Interviewer: The target is the tRNA threonylcarbamoyladenosine biosynthesis protein TsaE, from a Myxococcales bacterium.

Target sequence: MDAPPLEATFDVADEAGTIALARRTAAALRPGDLLLLEGDLGAGKTFFVRALARALGVPEDEPVQSPTFALVHHYPDATPPLVHADVYRLPDPGELVYTDLPEALQEGEAIVVVEWGTAFEDAWPTPALVARIALEGDTARRWELRGRPSLVRAMTAVATGEAL

Starting minibinder: MTFMEPLMQIYQVFRKRLPADRAEARKLFKEFLKLIMKYDLKKMDEETIDKIVEKFKEKLKDLVDDPSIFDDEFYDSLKELLREIVKALNQ

Folding the sequences together gives this model.
């Protein structure tokens, strides 16, 4: 049985801080981890996923954009591989059969990140992380986390300035 | 079960029968999903579930060289997991 989830809240001052957060997140992720991201338009979900993709080895010249219309984008060159989904447009959980997510989750090789996944919170297997990102001024963002303690602690350490 | 979990397990049932051929397992899994999506997943009763699995069994004769690798346990697993999908969508 996994340890109970840990909750944490912290602020990240700017985009450089979000990149540092993504690097810490990448270092603490395991193949097969599911991350659910929540936050209003402009909160920085896709920016974080792009930073995470780079930290996992996706080349800088490969675009990382919201997969809203395509539902799912695959980055097989990431280590571990990355699957990025956005379920904002799906009206109900039955629509998940049209995605590649069941296969990706069952194989357990990729990091799976789902933007807006909390809309179907009861549809997912237990995620490694649920994160809400909120605007906290012009450049600052507030992060509210619930998830695997080792992952949450690694992410929270960005706020104290600890080296990786 | 959450809704995603029986879908993941259906995929695993195909992967178990085709352990060396992930691409074929995925292809057959997607063919099964195409078939079930012709039905209202919330309302599948036992007769409908039996019919779906029998249709897929017949379809497998055309999709694979040796359909005998898909034994009765395979088809029973598909029926059970369809029941779990109905349960998950009605909770």

Designer: Every structure and binding outcome here is a computer prediction, not a measurement.

Interviewer: The first trial mutates the binder's Met4 to Glu, Leu7 to Asp, Arg26 to Glu and Phe29 to Trp. What do the originals touch?

Designer: Met4 nestles among the target's Leu96, Leu101, Pro102, Leu105, Trp124 and Pro125. Leu7 and Phe29 also meet Pro102, while Arg26 pairs with Asp100 and Glu103. The predicted effect is strongly negative, with no reliable pose. The new acids probably suit neither the greasy patch nor its acidic neighbours.

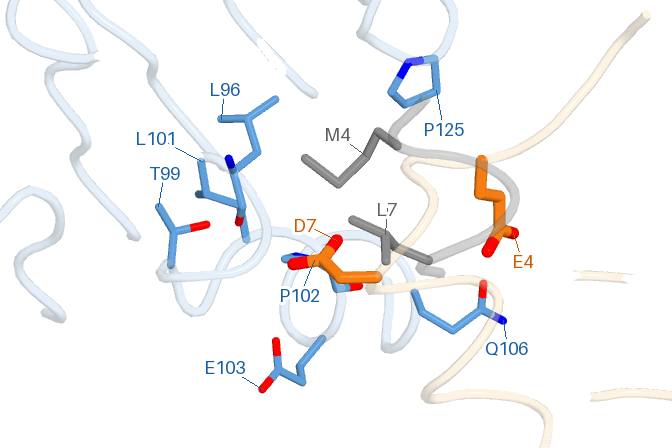
Met4 to Glu and Leu7 to Asp, overlaid on the earlier pose near Leu96 and Pro102, with old side chains gray, new ones orange and target residues blue. These views use one predicted model apiece and draw its polar contacts as dashes; the discussion ignores those that don't recur across predictions.

Interviewer: The starting design remains the template, our best so far. What about Gln12 to Thr with Lys30 to Tyr?

Designer: Gln12 hydrogen-bonds to the target's Gln106; Lys30 binds the Thr99 backbone and salt-bridges Asp100 and Glu103. The variant is far less likely to bind, by the model, and its placement is uncertain. Losing lysine's charge may be responsible.

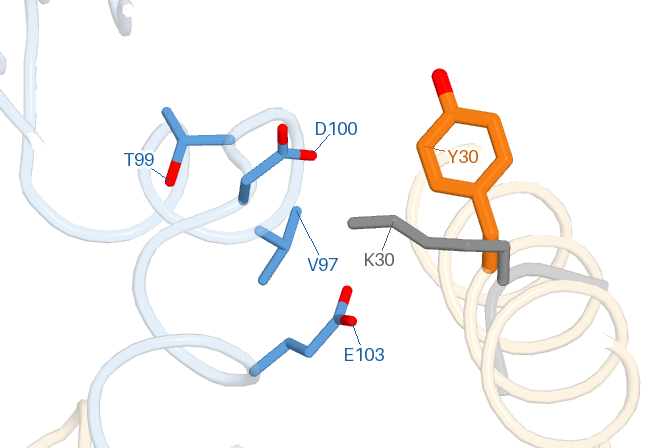
Lys30 to Tyr, beside the target's Thr99, Asp100 and Glu103.

Interviewer: And Phe3 to Gln with Met8 to Phe?

Designer: Phe3 covers the target's Pro93, Gly94, Leu96, Val97 and Ala123; Met8 lies against Pro102, Leu105, Gln106 and Pro125. This is predicted to be very damaging, leaving no dependable complex. Glutamine may be too polar, or the new ring too rigid.

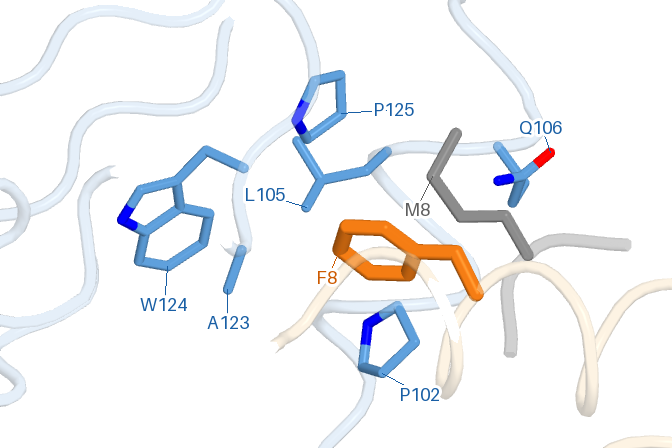
Met8 to Phe, near the target's Pro102, Leu105 and Pro125.

Interviewer: Met4 to Tyr and Tyr11 to Lys?

Designer: Met4 fills that greasy patch, and Tyr11 rests on the target's Glu103, Gln106 and Glu107, hydrogen-bonding to the last. The modelled interaction gets much weaker, without a credible pose. Tyrosine could crowd the patch, and lysine lacks a ring's broad packing surface.

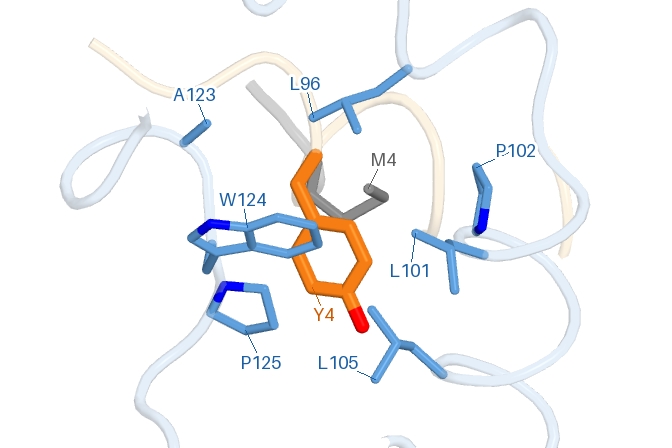
Met4 to Tyr, overlaid on the earlier pose among the target's Leu96, Leu105 and Trp124.

Interviewer: Arg15 to His with Arg22 to Tyr?

Designer: Both arginines salt-bridge the target's Glu107, and Arg22 also reaches Glu109. The variant is expected to be a weaker binder. His15 makes no lasting contact, while Tyr22 lies against Glu107 and hydrogen-bonds to Glu109. The binder's Arg26 switches from Glu103 to Glu107, and Gln12 loses its hydrogen bond. These acids apparently prefer positive partners.

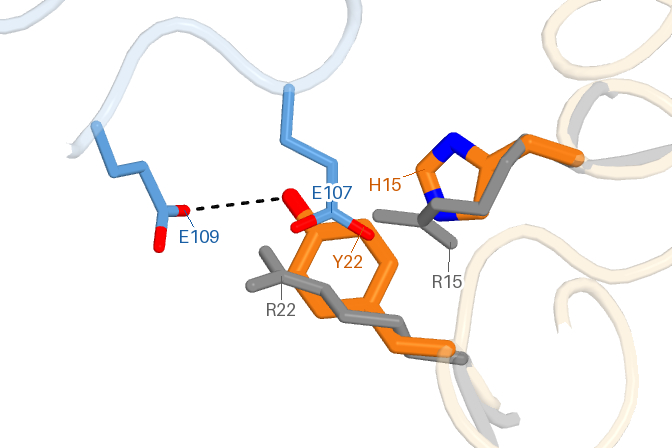
Arg15 to His and Arg22 to Tyr, with the target's Glu107 and Glu109.

Interviewer: What happens with Lys30 to Arg and Leu89 to Met?

Designer: Lys30 holds the target's Thr99, Asp100 and Glu103; Leu89 grazes Pro93 and Gly94. The pair is predicted to be advantageous and enters the template. Arg30 keeps Thr99 and Glu103 and adds a hydrogen bond to Val97's backbone, while Met89 settles on Gly94. Arginine's extra hydrogen-bond donors may help, though either mutation could be responsible. The gain comes despite both salt bridges to Asp100 disappearing and Phe29 leaving Pro102.

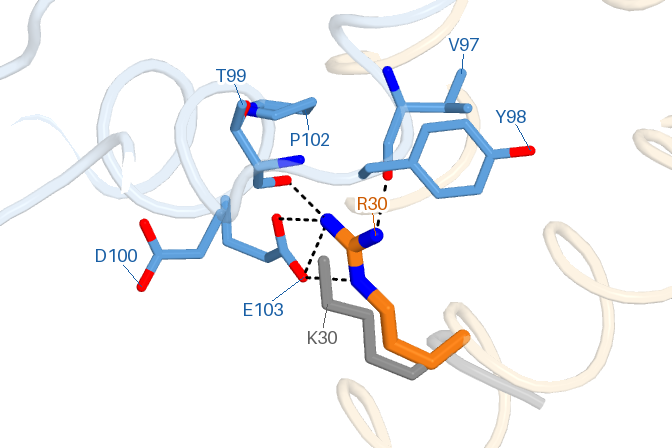
Lys30 to Arg, near the target's Val97, Thr99 and Glu103.

Interviewer: Phe29 to Trp and Leu33 to Ile?

Designer: Phe29 now leans on the target's Glu103, and Leu33 just brushes Val97. The predicted effect is sharply negative, and no convincing pose emerges. A larger ring or a branch near the backbone may disturb the second helix's fit.

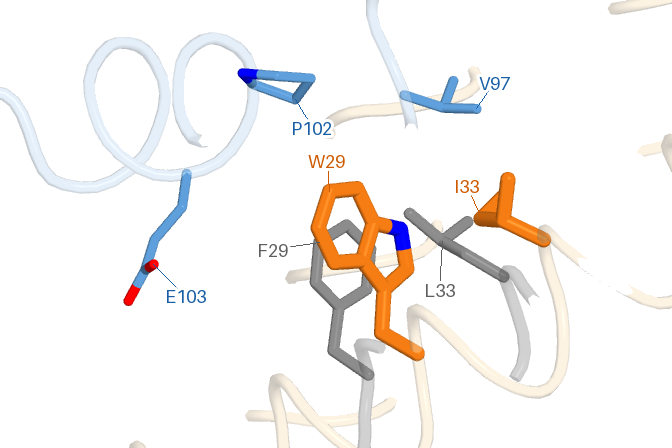
Phe29 to Trp and Leu33 to Ile, by the target's Val97, Pro102 and Glu103.

Interviewer: Tyr11 to His with Phe29 to Met?

Designer: Both rings touch the target's Glu103, and Tyr11 also bonds to Glu107. The variant is expected to be a much weaker binder, with no trustworthy placement. Perhaps the replacements cannot reproduce the rings' shape and reach.

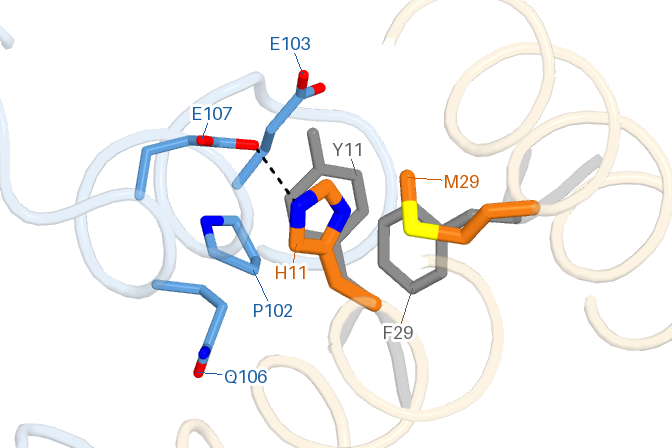
Tyr11 to His and Phe29 to Met, near the target's Pro102, Glu103 and Glu107.

Interviewer: Gln9 to Trp and Met37 to Ala?

Designer: Gln9 skims the target's Gln106; Met37 lies on Val97 and Tyr98. The modelled interaction gets weaker. Trp9 still only skims, and Ala37 keeps Tyr98 but loses Val97. That lost packing plausibly explains it, even though the binder's Arg26 regains Asp100.

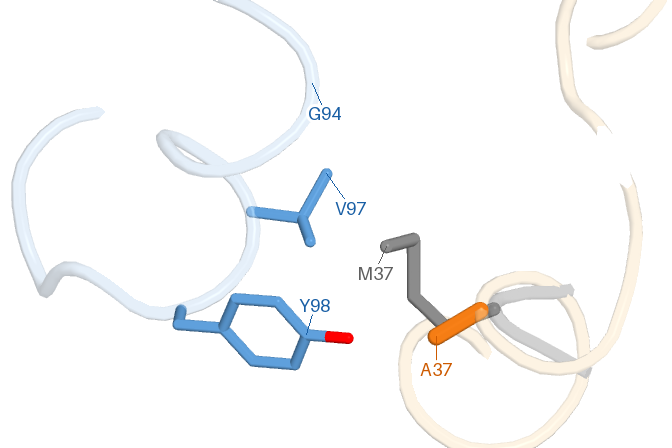
Met37 to Ala, beside the target's Val97 and Tyr98.

Interviewer: How about Lys27 to Phe, Ile36 to Val, Phe74 to Leu and Leu81 to Asn?

Designer: None of the originals has steady contact with the target. The variant is more likely to bind, by the model, and becomes the template. The replacements make no steady contact either, but Phe29 returns to the target's Pro102. The effect may be indirect; the contacts cannot assign it to any one mutation.

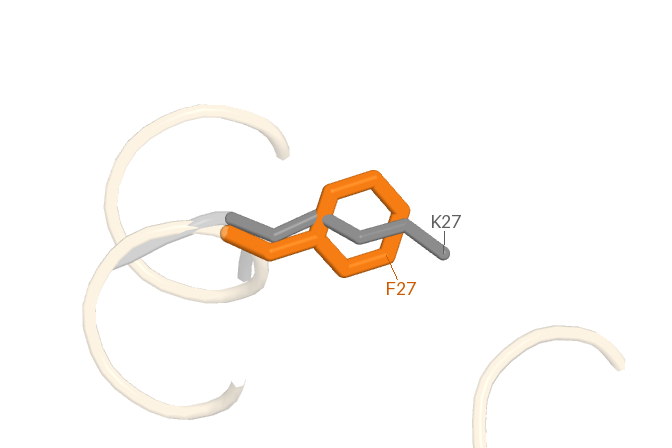
Lys27 to Phe, with no target residue close enough to draw.

Interviewer: Met8 to Ile with Leu33 to Arg?

Designer: Met8 spans the target's Pro102, Leu105, Gln106 and Pro125, and Leu33 now sits against Val97. The pair is predicted to be severely damaging, with the pose unresolved. Isoleucine may lack the reach, or arginine may bring charge into a nonpolar contact.

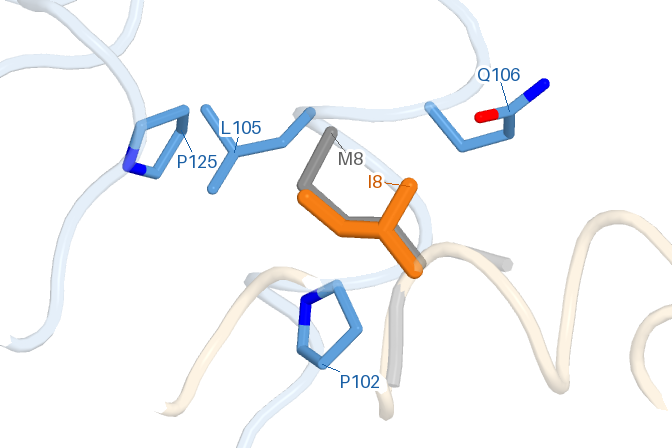
Met8 to Ile, among the target's Pro102, Leu105, Gln106 and Pro125.

Interviewer: Thr2 to Ser, Phe3 to Leu, Met37 to Val and Lys38 to Gly?

Designer: Thr2 touches the target's Asp122 and hydrogen-bonds to the backbone of Ala123 and Trp124. Phe3 covers the patch around Leu96, Met37 meets Val97 and Tyr98, and Lys38 has no steady partner. The predicted effect is negative. Ser2 loses Asp122 and those hydrogen bonds, and Leu3 retains only Pro93 and Ala123. Val37 keeps its partners, though the binder's Leu33 leaves Val97. The smaller side chains probably cover too little surface.

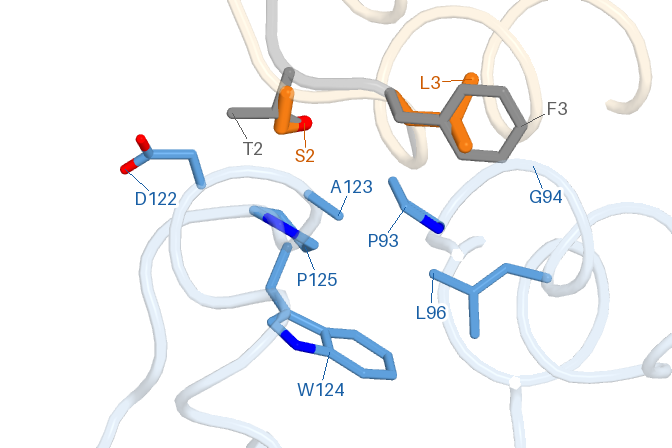
Thr2 to Ser and Phe3 to Leu, near the target's Pro93, Ala123 and Trp124.

Interviewer: Phe3 to Asn and Arg15 to Gly?

Designer: Phe3 provides that broad nonpolar cover, and Arg15 pairs with the target's Glu107. The variant is much less likely to bind, by the model, which cannot place it reliably. Losing the ring, the charge or both could explain that.

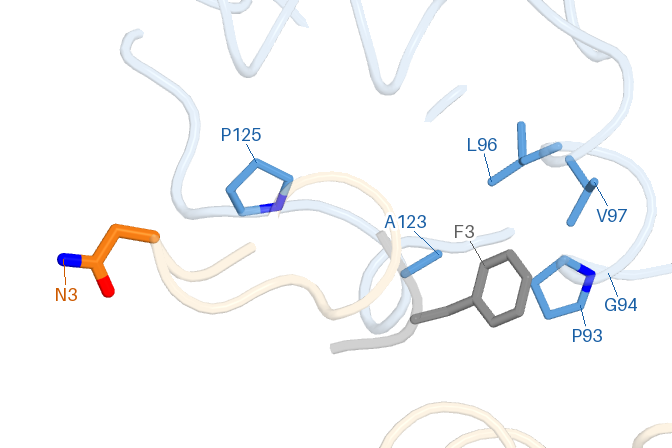
Phe3 to Asn, overlaid on the earlier pose by the target's Pro93, Leu96 and Val97.

Interviewer: Met4 to Leu, Leu7 to Asn, Phe29 to Met and Met37 to Val?

Designer: Met4, Leu7 and Phe29 converge on the target's Pro102, while Leu7 and Met37 share Val97. The modelled interaction gets far weaker, and no clear pose remains. Polar asparagine at this nonpolar centre is one suspect, but the mutations are not separated.

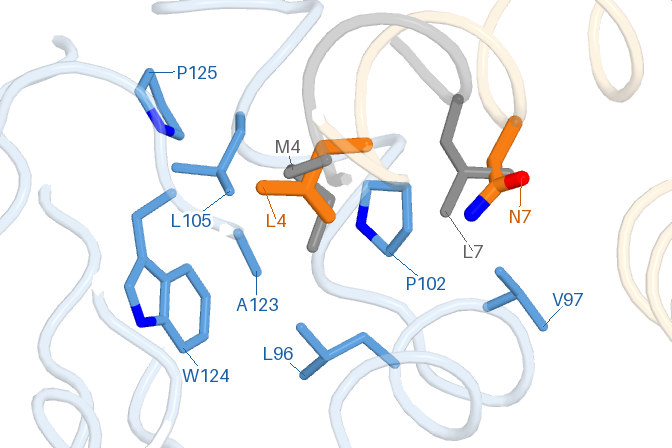
Met4 to Leu and Leu7 to Asn, around the target's Val97, Pro102 and Leu105.

Interviewer: Gln12 to Gly with Thr48 to Ile?

Designer: Gln12 hydrogen-bonds to the target's Gln106; Thr48, in the third helix, has no steady partner. This is expected to be a stronger binder, and both mutations join the template. Gly12 hardly reaches Gln106 and Ile48 gains no partner, so the contacts don't explain it. The hydrogen bond does seem dispensable, which makes Lys30 to Tyr the likelier problem earlier.

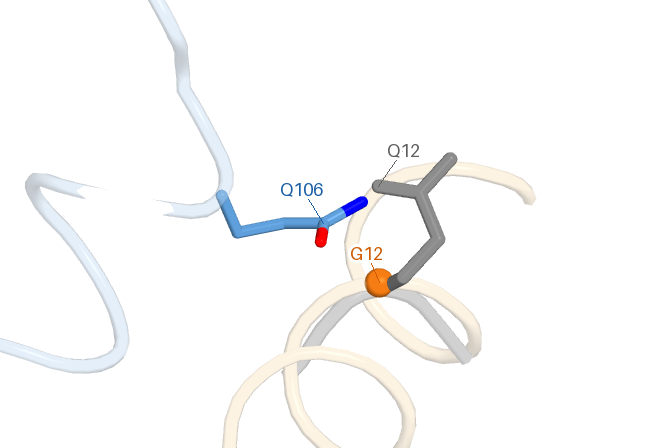
Gln12 to Gly, beside the target's Gln106.

Interviewer: Glu5 to Gly, Arg26 to Met, Met37 to Lys and Leu41 to Met?

Designer: Glu5 rests on the target's Pro125, Arg26 salt-bridges Glu103, Met37 contacts Val97 and Tyr98, and Leu41 grazes Gly94. The predicted effect is strongly negative, with the binder's position in doubt. Removing a salt bridge and putting charge against Val97 could both contribute.

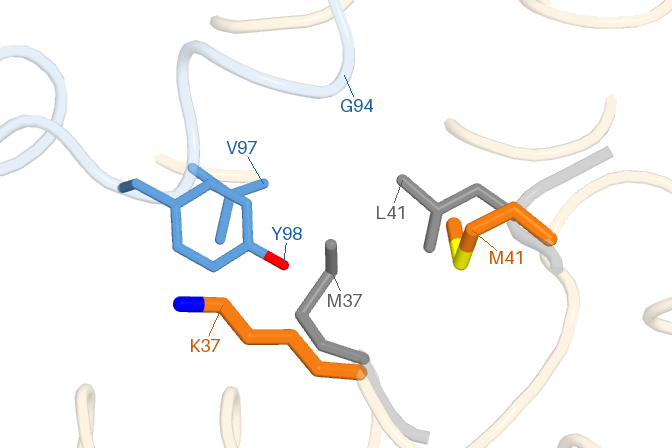
Met37 to Lys and Leu41 to Met, overlaid on the earlier pose near the target's Gly94, Val97 and Tyr98.

Interviewer: Phe3 to Ile and Arg22 to Lys?

Designer: Phe3 covers its usual patch, and Arg22 bridges the target's Glu107 and Glu109. The pair is predicted to be damaging. Lys22 preserves both salt bridges, whereas Ile3 loses Gly94, Leu96, Val97 and a backbone hydrogen bond to Ala123. That points toward the missing ring.

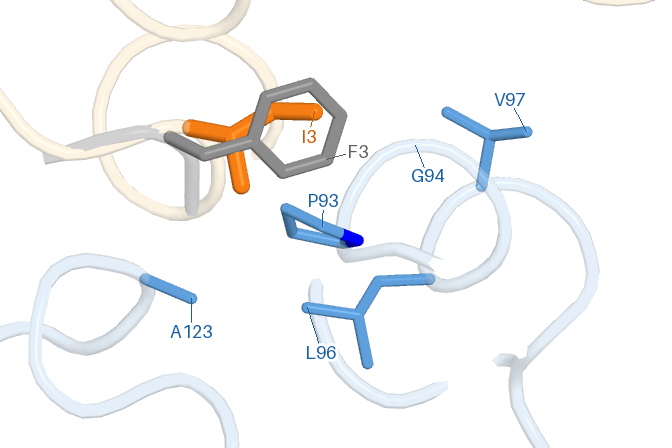
Phe3 to Ile, by the target's Pro93, Gly94, Leu96, Val97 and Ala123.

Interviewer: Which design comes out best overall?

Designer: The template carrying Gln12 to Gly, Lys27 to Phe, Lys30 to Arg, Ile36 to Val, Thr48 to Ile, Phe74 to Leu, Leu81 to Asn and Leu89 to Met. It is expected to be a far stronger binder than the start, with a confidently modelled interface.

Its sequence: MTFMEPLMQIYGVFRKRLPADRAEARFLFREFLKLVMKYDLKKMDEEIIDKIVEKFKEKLKDLVDDPSIFDDELYDSLKENLREIVKAMNQ

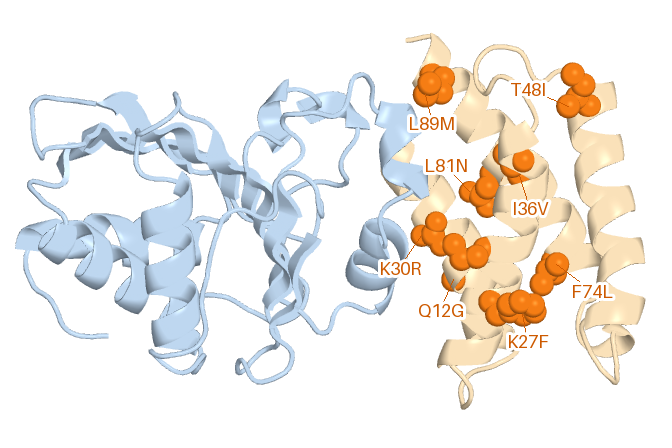
The final complex, with the target pale blue, the binder pale orange and side chains that differ from the start as orange spheres.

Interviewer: What does this target want from a binder?

Designer: The predictions favor a closely fitted nonpolar centre: the binder's Phe3, Met4, Leu7, Met8, Phe29 and Met37 over the target's Leu96, Val97, Tyr98, Pro102, Leu105 and Pro125. Beside it, they favor Thr2 bonding to the target's backbone and Tyr11 to its Glu107. They also favor positive side chains at binder positions 15, 22, 26 and 30, facing the target's Glu103, Glu107 and Glu109, with Arg30 reaching the backbone too.

They disfavor polar or charged residues in the centre, shrinking Phe3, reshaping Met4, Met8 or Phe29, and removing those positive charges. Since the mutations come in groups, each position's individual importance remains an inference.